The target is a zinc ribbon domain-containing protein from Streptomyces.

Target sequence: MSGFSRTVAGAPAVFRAGCPDCRSRFVLAAAALRLVMGASDRTTFYSFSCPDCGSSVRKPAGERIVELLTHGGVRTLRLHSTV

Starting antibody Fv, with heavy (HC) and light (LC) chains each numbered sequentially: VH: EVQLQESGPSLVKPSQTLSLTCSVTGDSIRLRLWSWIRKFPGNKLEYMGYINADDFTSYHPSLKSRISITRDTSKNQYYLQLNSVTTEDTATYYCARSVPAYWGQGTSVTVSS VL: DIVLTQSPATLSVTPGDSVSLSCRASQSIYSLLHWYQQKSHESPRLLIKYASTLVSGIPSRFSGSGSGTDFTLSINSVETEDFGMYFCQQNVAFPQTFGGGTKLEIK

The predicted pose of the binder on its target:
Amino acid sequence: MSGFSRTVAGAPAVFRAGCPDCRSRFVLAAAALRLVMGASDRTTFYSFSCPDCGSSVRKPAGERIVELLTHGGVRTLRLHSTV
Amino acid sequence: EVQLQESGPSLVKPSQTLSLTCSVTGDSIRLRLWSWIRKFPGNKLEYMGYINADDFTSYHPSLKSRISITRDTSKNQYYLQLNSVTTEDTATYYCARSVPAYWGQGTSVTVSS
Amino acid sequence: DIVLTQSPATLSVTPGDSVSLSCRASQSIYSLLHWYQQKSHESPRLLIKYASTLVSGIPSRFSGSGSGTDFTLSINSVETEDFGMYFCQQNVAFPQTFGGGTKLEIK
Repeated sequence: MSGFSRTVAGAPAVFRAGCPDCRSRFVLAAAALRLVMGASDRTTFYSFSCPDCGSSVRKPAGERIVELLTHGGVRTLRLHSTV
Repeated sequence: EVQLQESGPSLVKPSQTLSLTCSVTGDSIRLRLWSWIRKFPGNKLEYMGYINADDFTSYHPSLKSRISITRDTSKNQYYLQLNSVTTEDTATYYCARSVPAYWGQGTSVTVSS
Repeated sequence: DIVLTQSPATLSVTPGDSVSLSCRASQSIYSLLHWYQQKSHESPRLLIKYASTLVSGIPSRFSGSGSGTDFTLSINSVETEDFGMYFCQQNVAFPQTFGGGTKLEIK
């Protein structure tokens, strides 16, 4: 289970995270994450590749996580299948 | 245990396309990030790019117009294609898992007439 | 791009000496720095991740320290198998960049 915290205000943010596959824990720079915005909270998630083993990790992103990641400078991809 | 093995030509002529294969055993390529890195004469290392589990690719800006990284999950292989090579592309090429990388053994490629 | 400057370029030592290798970043990379060893005719091997975390299977004579812009790889009592090239790598920004390397050689 990964947790988030922002360690430096006003500078590029770093985030604490973990990998459920290899169980390692680490710090990620904002460039290592993506925020995928769906039509609802159920379809909104963040993702990254584990720096230790390379596994793709996806986790749900509620409003607080979206705000944290957006303010931390994480790139956002919007899903367009809602049409 | 995971093993990565590079294969391909050791000699390529200028203006041709360099094509390399990374064969992976002991791990499935489908669920992970896979990289290509090269080491020039003089020990300079360059991270060329990657392909991740979602088939997203990212490439070094200086190579963006001529590089392609692809994969074939049924063969458990991923590939490097580098178009329009020059002698400055002479290097040892490594496939690697993730960042920090777990490296293959490397393959030496010379670009020469 | 983030530039990593390694020093010295070459370090000549006798087995049993203790040594320190330097890597300096052009901007803060926090602790997102990794150290690799590459011996002749071998692929790079990850030694230290996240500045100070020793990789499983790497001898305890290797250690890493530093954060921000200044980082050090230390080898306590160099052994003959330790001679070769050492590279640092940052993982803060794409493209990930490497230092120019330090050659550790026998005196």

All structures and outcomes here come from computational prediction, and none has been measured in an experiment.

## Variant 1

With the starting design as the template, what does HC R97P with LC Y30W/V92T do?

Prediction: It ranks far lower and cannot be placed reliably on the target. Proline in CDR-H3 removes the arginine that hydrogen bonds to the target's C53 backbone, while tryptophan in CDR-L1 replaces a tyrosine bonded to target P12. Either may matter more than losing the light touch of LC V92.

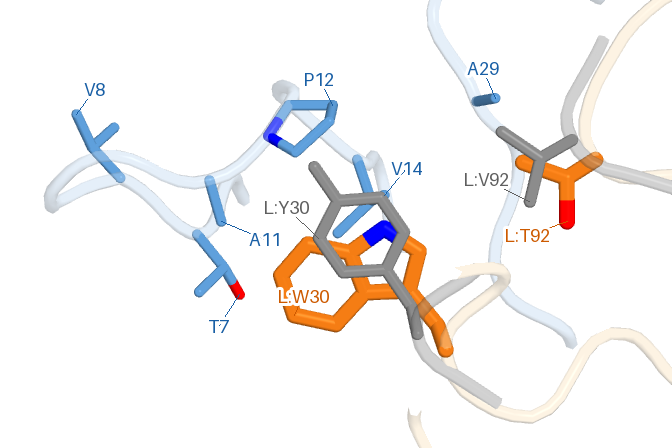
LC Y30W/V92T near target P12, V14 and A29, with old side chains gray, new ones orange and target residues blue. Each close-up shows one of several predicted models, with close polar atoms joined by dashes; the text goes by what most predictions agree on, which may be fewer bonds.

## Variant 2

How does HC V99P with LC K49D/V92P compare?

Prediction: Predicted binding is much weaker, with no dependable pose. Framework residue LC K49 forms a salt bridge with target D52, so aspartate probably turns attraction into repulsion. The prolines replace valines that only graze the target, but may distort both CDR3 loops.

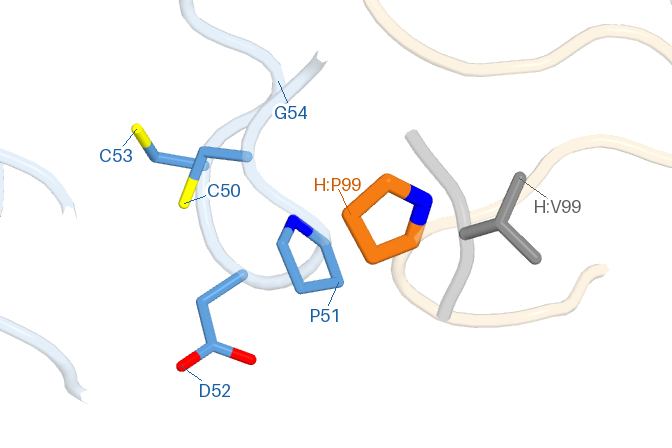
HC V99P beside target P51 and D52.

## Variant 3

Where does HC R32E/L33H/Y50Q rank?

Prediction: Far lower, and its placement is uncertain. In the template's CDR-H1, R32 hydrogen bonds to target C53 and S55, and L33 rests against target S49. Reversing one charge and making its neighbor polar likely disrupts this patch. HC Y50 has only a marginal contact to lose.

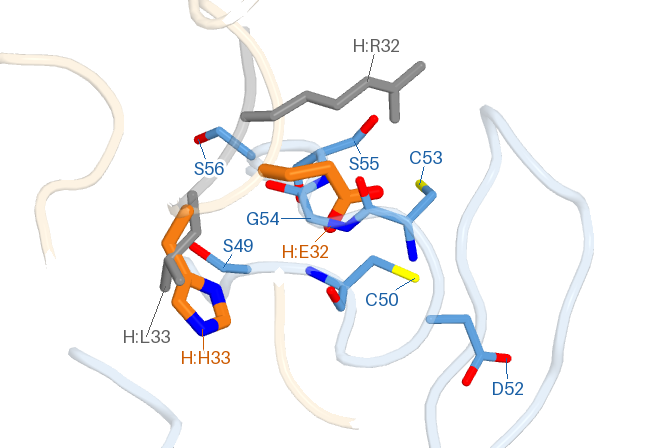
HC R32E/L33H overlaid on the template's pose, near target S49 and C53 to S55.

## Variant 4

What follows from HC R32H/D54L with LC N91D?

Prediction: Modelled binding weakens greatly, and no clear pose emerges. Leucine cannot keep the salt bridge from CDR-H2 D54 to target R58, and histidine lacks the reach of HC R32. LC N91D also adds a charge near target P51. Their effects cannot be separated.

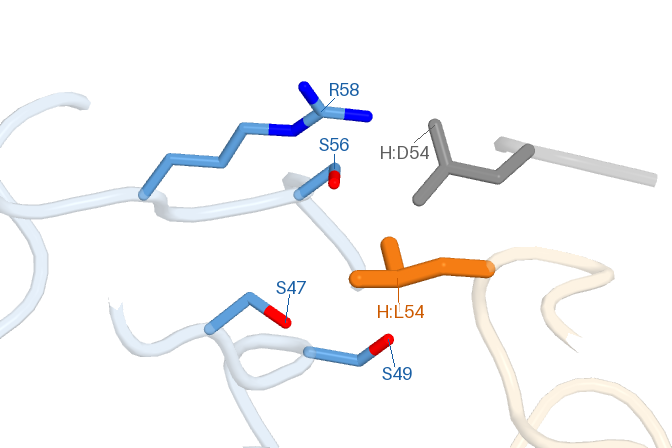
HC D54L near target S56 and R58.

## Variant 5

How does HC S98G with LC N91D fare?

Prediction: It ranks far below the template, without a reliable pose. HC S98 hydrogen bonds to the backbone of target C50 and P51. Glycine removes its hydroxyl and may loosen CDR-H3, while the new CDR-L3 aspartate may sit poorly beside the target's nonpolar P51.

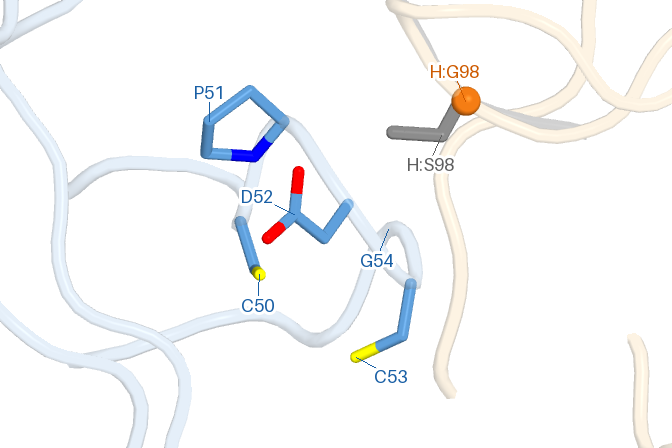
HC S98G overlaid on the template's pose, near target C50 and P51.

## Variant 6

What is the effect of HC F56I/A101T?

Prediction: It ranks higher and becomes the template. HC A101 has no lasting target contact, whereas threonine packs against target D52 and hydrogen bonds to its backbone. This small polar addition to CDR-H3 plausibly explains the gain. HC position 56 makes no steady contact before or after, though an indirect contribution remains possible.

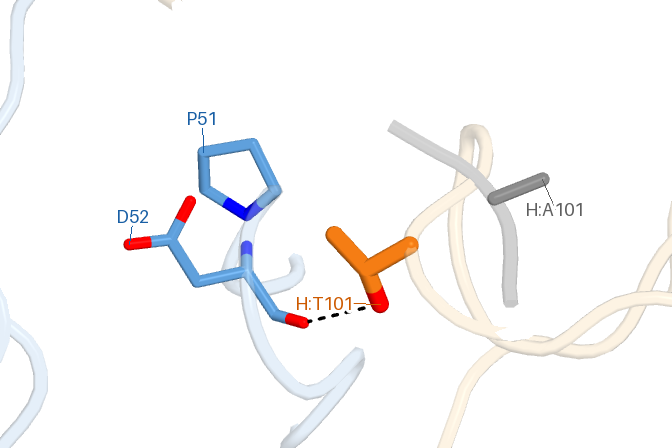
HC A101T beside target P51 and D52.

## Variant 7

Does HC D54P/V99I rank higher or lower?

Prediction: Much lower, with the complex poorly defined. Proline removes the acid that pairs with target R58, a likely cost. HC V99 lies against target P51, but how isoleucine would fit there is unresolved.

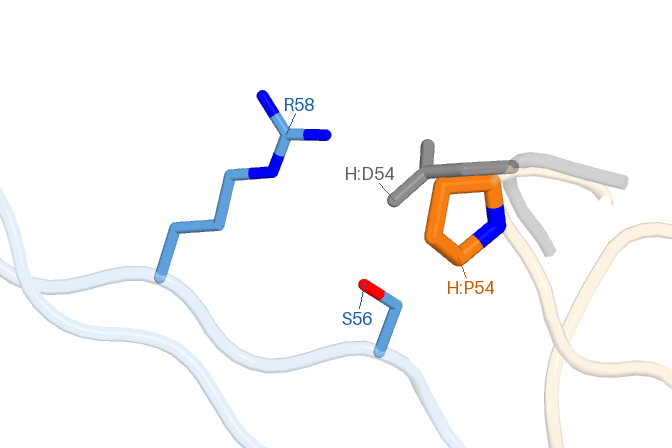
HC D54P overlaid on the template's pose, near target S56 and R58.

## Variant 8

What happens with HC R97Y/S98G in CDR-H3?

Prediction: Expected binding is far weaker, and no pose is trustworthy. The original pair hydrogen bonds to the target backbone at C50, P51 and C53. A rigid aromatic ring followed by glycine probably cannot reproduce that hold.

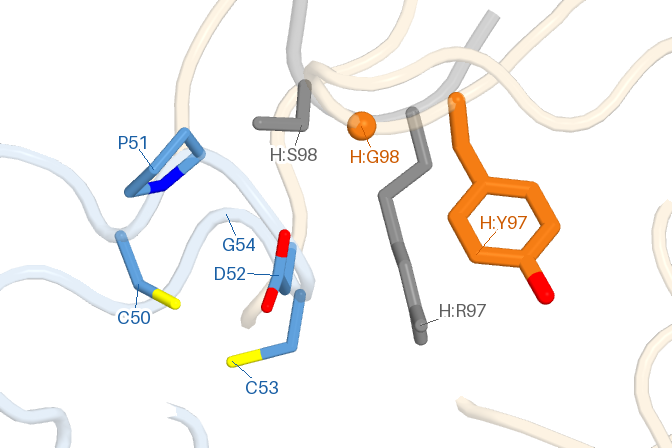
HC R97Y/S98G beside target C50 to G54.

## Variant 9

How does HC S98E with LC Y30K rank?

Prediction: It falls far below the template and has no settled pose. Glutamate may be too large and charged for the spot where serine meets the target's C50 and P51 backbone. Lysine may also substitute poorly for the ring lying on hydrophobic target V14.

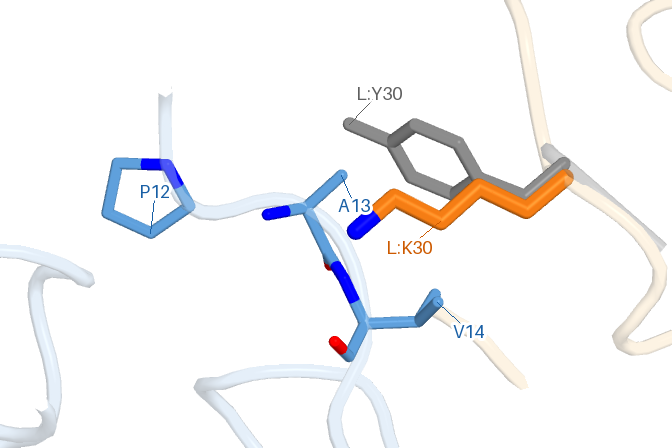
LC Y30K overlaid on the template's pose, near target P12 and V14.

## Variant 10

What does HC V99Y with LC F94E do?

Prediction: Predicted binding is stronger, making this the new template. HC V99 contacts target P51, while the longer tyrosine reaches target S49. In CDR-L3, F94 has no steady contact, and glutamate brushes target R34 and R75. New packing, charge complementarity or both could be responsible.

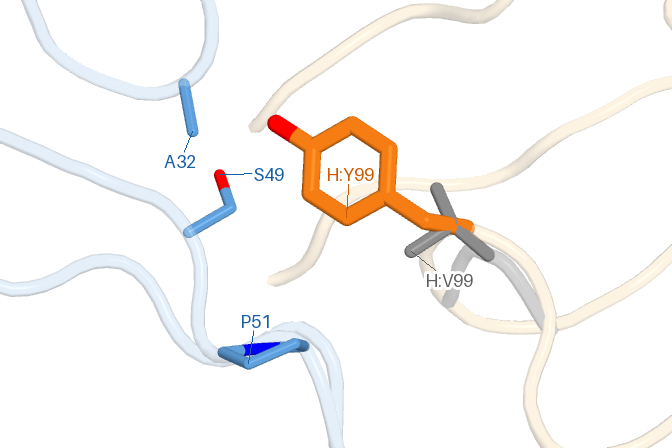
HC V99Y near target S49 and P51.

## Variant 11

Where does HC D54W/T101I with LC L32F land?

Prediction: It ranks far lower, with no credible pose. Tryptophan gives up the salt bridge to target R58, and isoleucine lacks threonine's hydroxyl for bonding to target D52. Phenylalanine may also crowd target V27 and A29, where LC L32 fits.

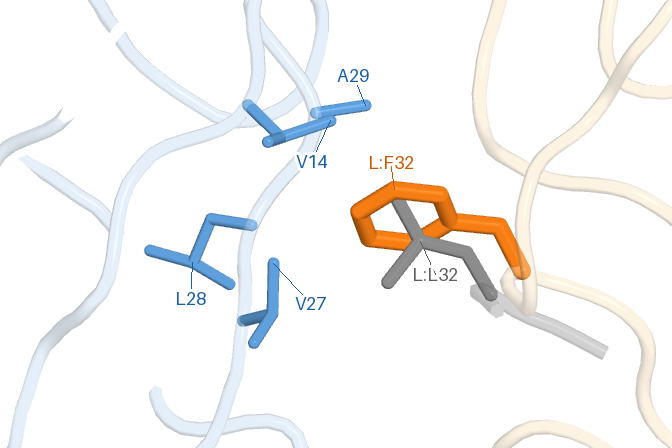
LC L32F near target V27 and A29.

## Variant 12

How does HC R32K/Y50D compare with the template?

Prediction: Computed binding is much weaker. Lysine still lies against target C53 and G54 but loses arginine's salt bridge to D21 and hydrogen bond to C53, suggesting that charge alone is insufficient. HC Y50D removes a hydrogen bond that this template makes to target R34. Elsewhere, bonds to target P51 and D52 disappear, and new contacts with target R75 and L77 do not compensate.

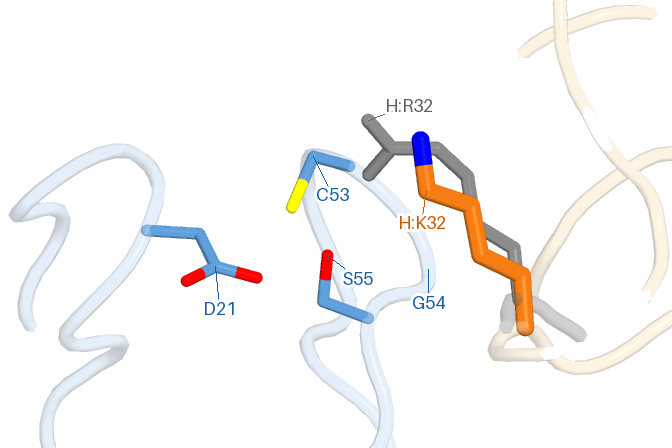
HC R32K near target D21, C53 and G54.

## Variant 13

What comes of HC R97G/Y99L/T101D?

Prediction: The variant ranks far lower and its position is uncertain. Glycine removes the side chain holding target C53, and leucine replaces the ring on target S49. Aspartate would put a negative charge beside target D52, probably causing repulsion.

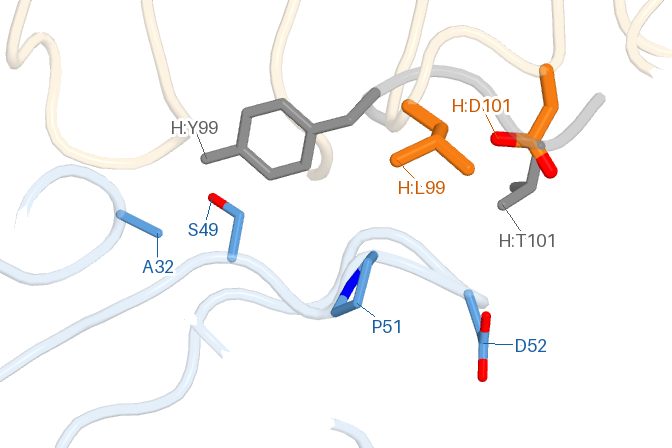
HC Y99L/T101D near target S49, P51 and D52.

## Variant 14

How does HC S98A/P100A with LC Y30V fare?

Prediction: It ranks higher and is carried forward as the template. HC A98 trades serine's hydrogen bonds for packing on target C53. LC V30 keeps contact with target P12 and V14 without tyrosine's hydrogen bond, and HC R97 loses its bond to C53. Better nonpolar fit may outweigh these losses. HC position 100 has no steady contact either way, but removing proline might relax the loop.

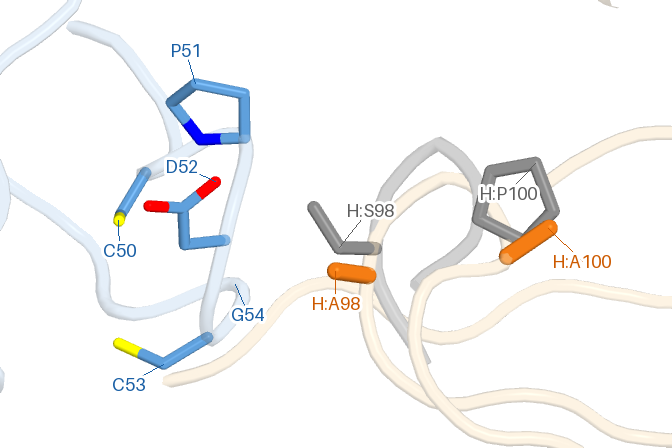
HC S98A/P100A beside target C50 to G54.

## Variant 15

What is the effect of HC L33E with LC Y50S?

Prediction: Predicted binding is weaker, so the template stays. Glutamate preserves leucine's contacts and adds a hydrogen bond to target S49, while HC R97 regains its bond to target C53. Serine in CDR-L2, however, loses tyrosine's packing on target F26 and its hydrogen bond to D52, which seems the likelier cause.

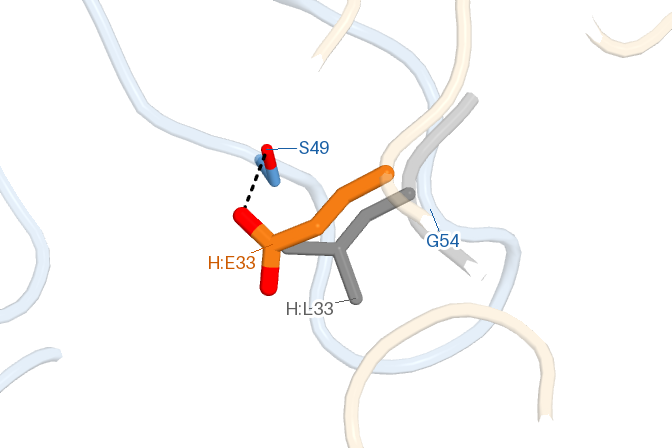
HC L33E beside target S49 and G54.

## The resulting design

Variant 14 is the best overall, carrying HC F56I/S98A/V99Y/P100A/A101T and LC Y30V/F94E. It ranks far higher than the start, and its interface is predicted with moderate confidence.

Final sequence: VH: EVQLQESGPSLVKPSQTLSLTCSVTGDSIRLRLWSWIRKFPGNKLEYMGYINADDITSYHPSLKSRISITRDTSKNQYYLQLNSVTTEDTATYYCARAYATYWGQGTSVTVSS VL: DIVLTQSPATLSVTPGDSVSLSCRASQSIVSLLHWYQQKSHESPRLLIKYASTLVSGIPSRFSGSGSGTDFTLSINSVETEDFGMYFCQQNVAEPQTFGGGTKLEIK

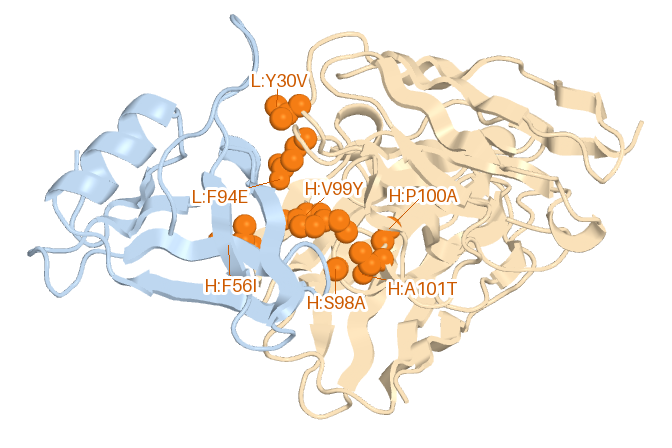
The whole final complex, with the target pale blue, the binder pale orange and side chains that differ from the start as orange spheres.

## What this target wants

The predictions favor a binder that surrounds the target's C50 to G54 segment. Target D52 takes a positive charge from LC K49 and hydrogen bonds from LC Y50 and HC T101. HC R97 and a small HC A98 pack on C53, with aromatic HC Y99 against P51 in the final model.

Alongside, HC L31 and L33 pair backbone to backbone with target S56 and G54. Arginine at HC 32 and aspartate at HC 54 complement target D21 and R58. Modest hydrophobic side chains at LC 30, 32 and 92 cover target P12, V14, V27 and A29, while the LC Y50 ring covers F26.

The predictions disfavor acids near target D52, replacing HC R32, D54 or R97, glycine or glutamate at HC 98, and shrinking LC Y50 to serine. Because every variant combines mutations, these preferences at single positions remain inferences.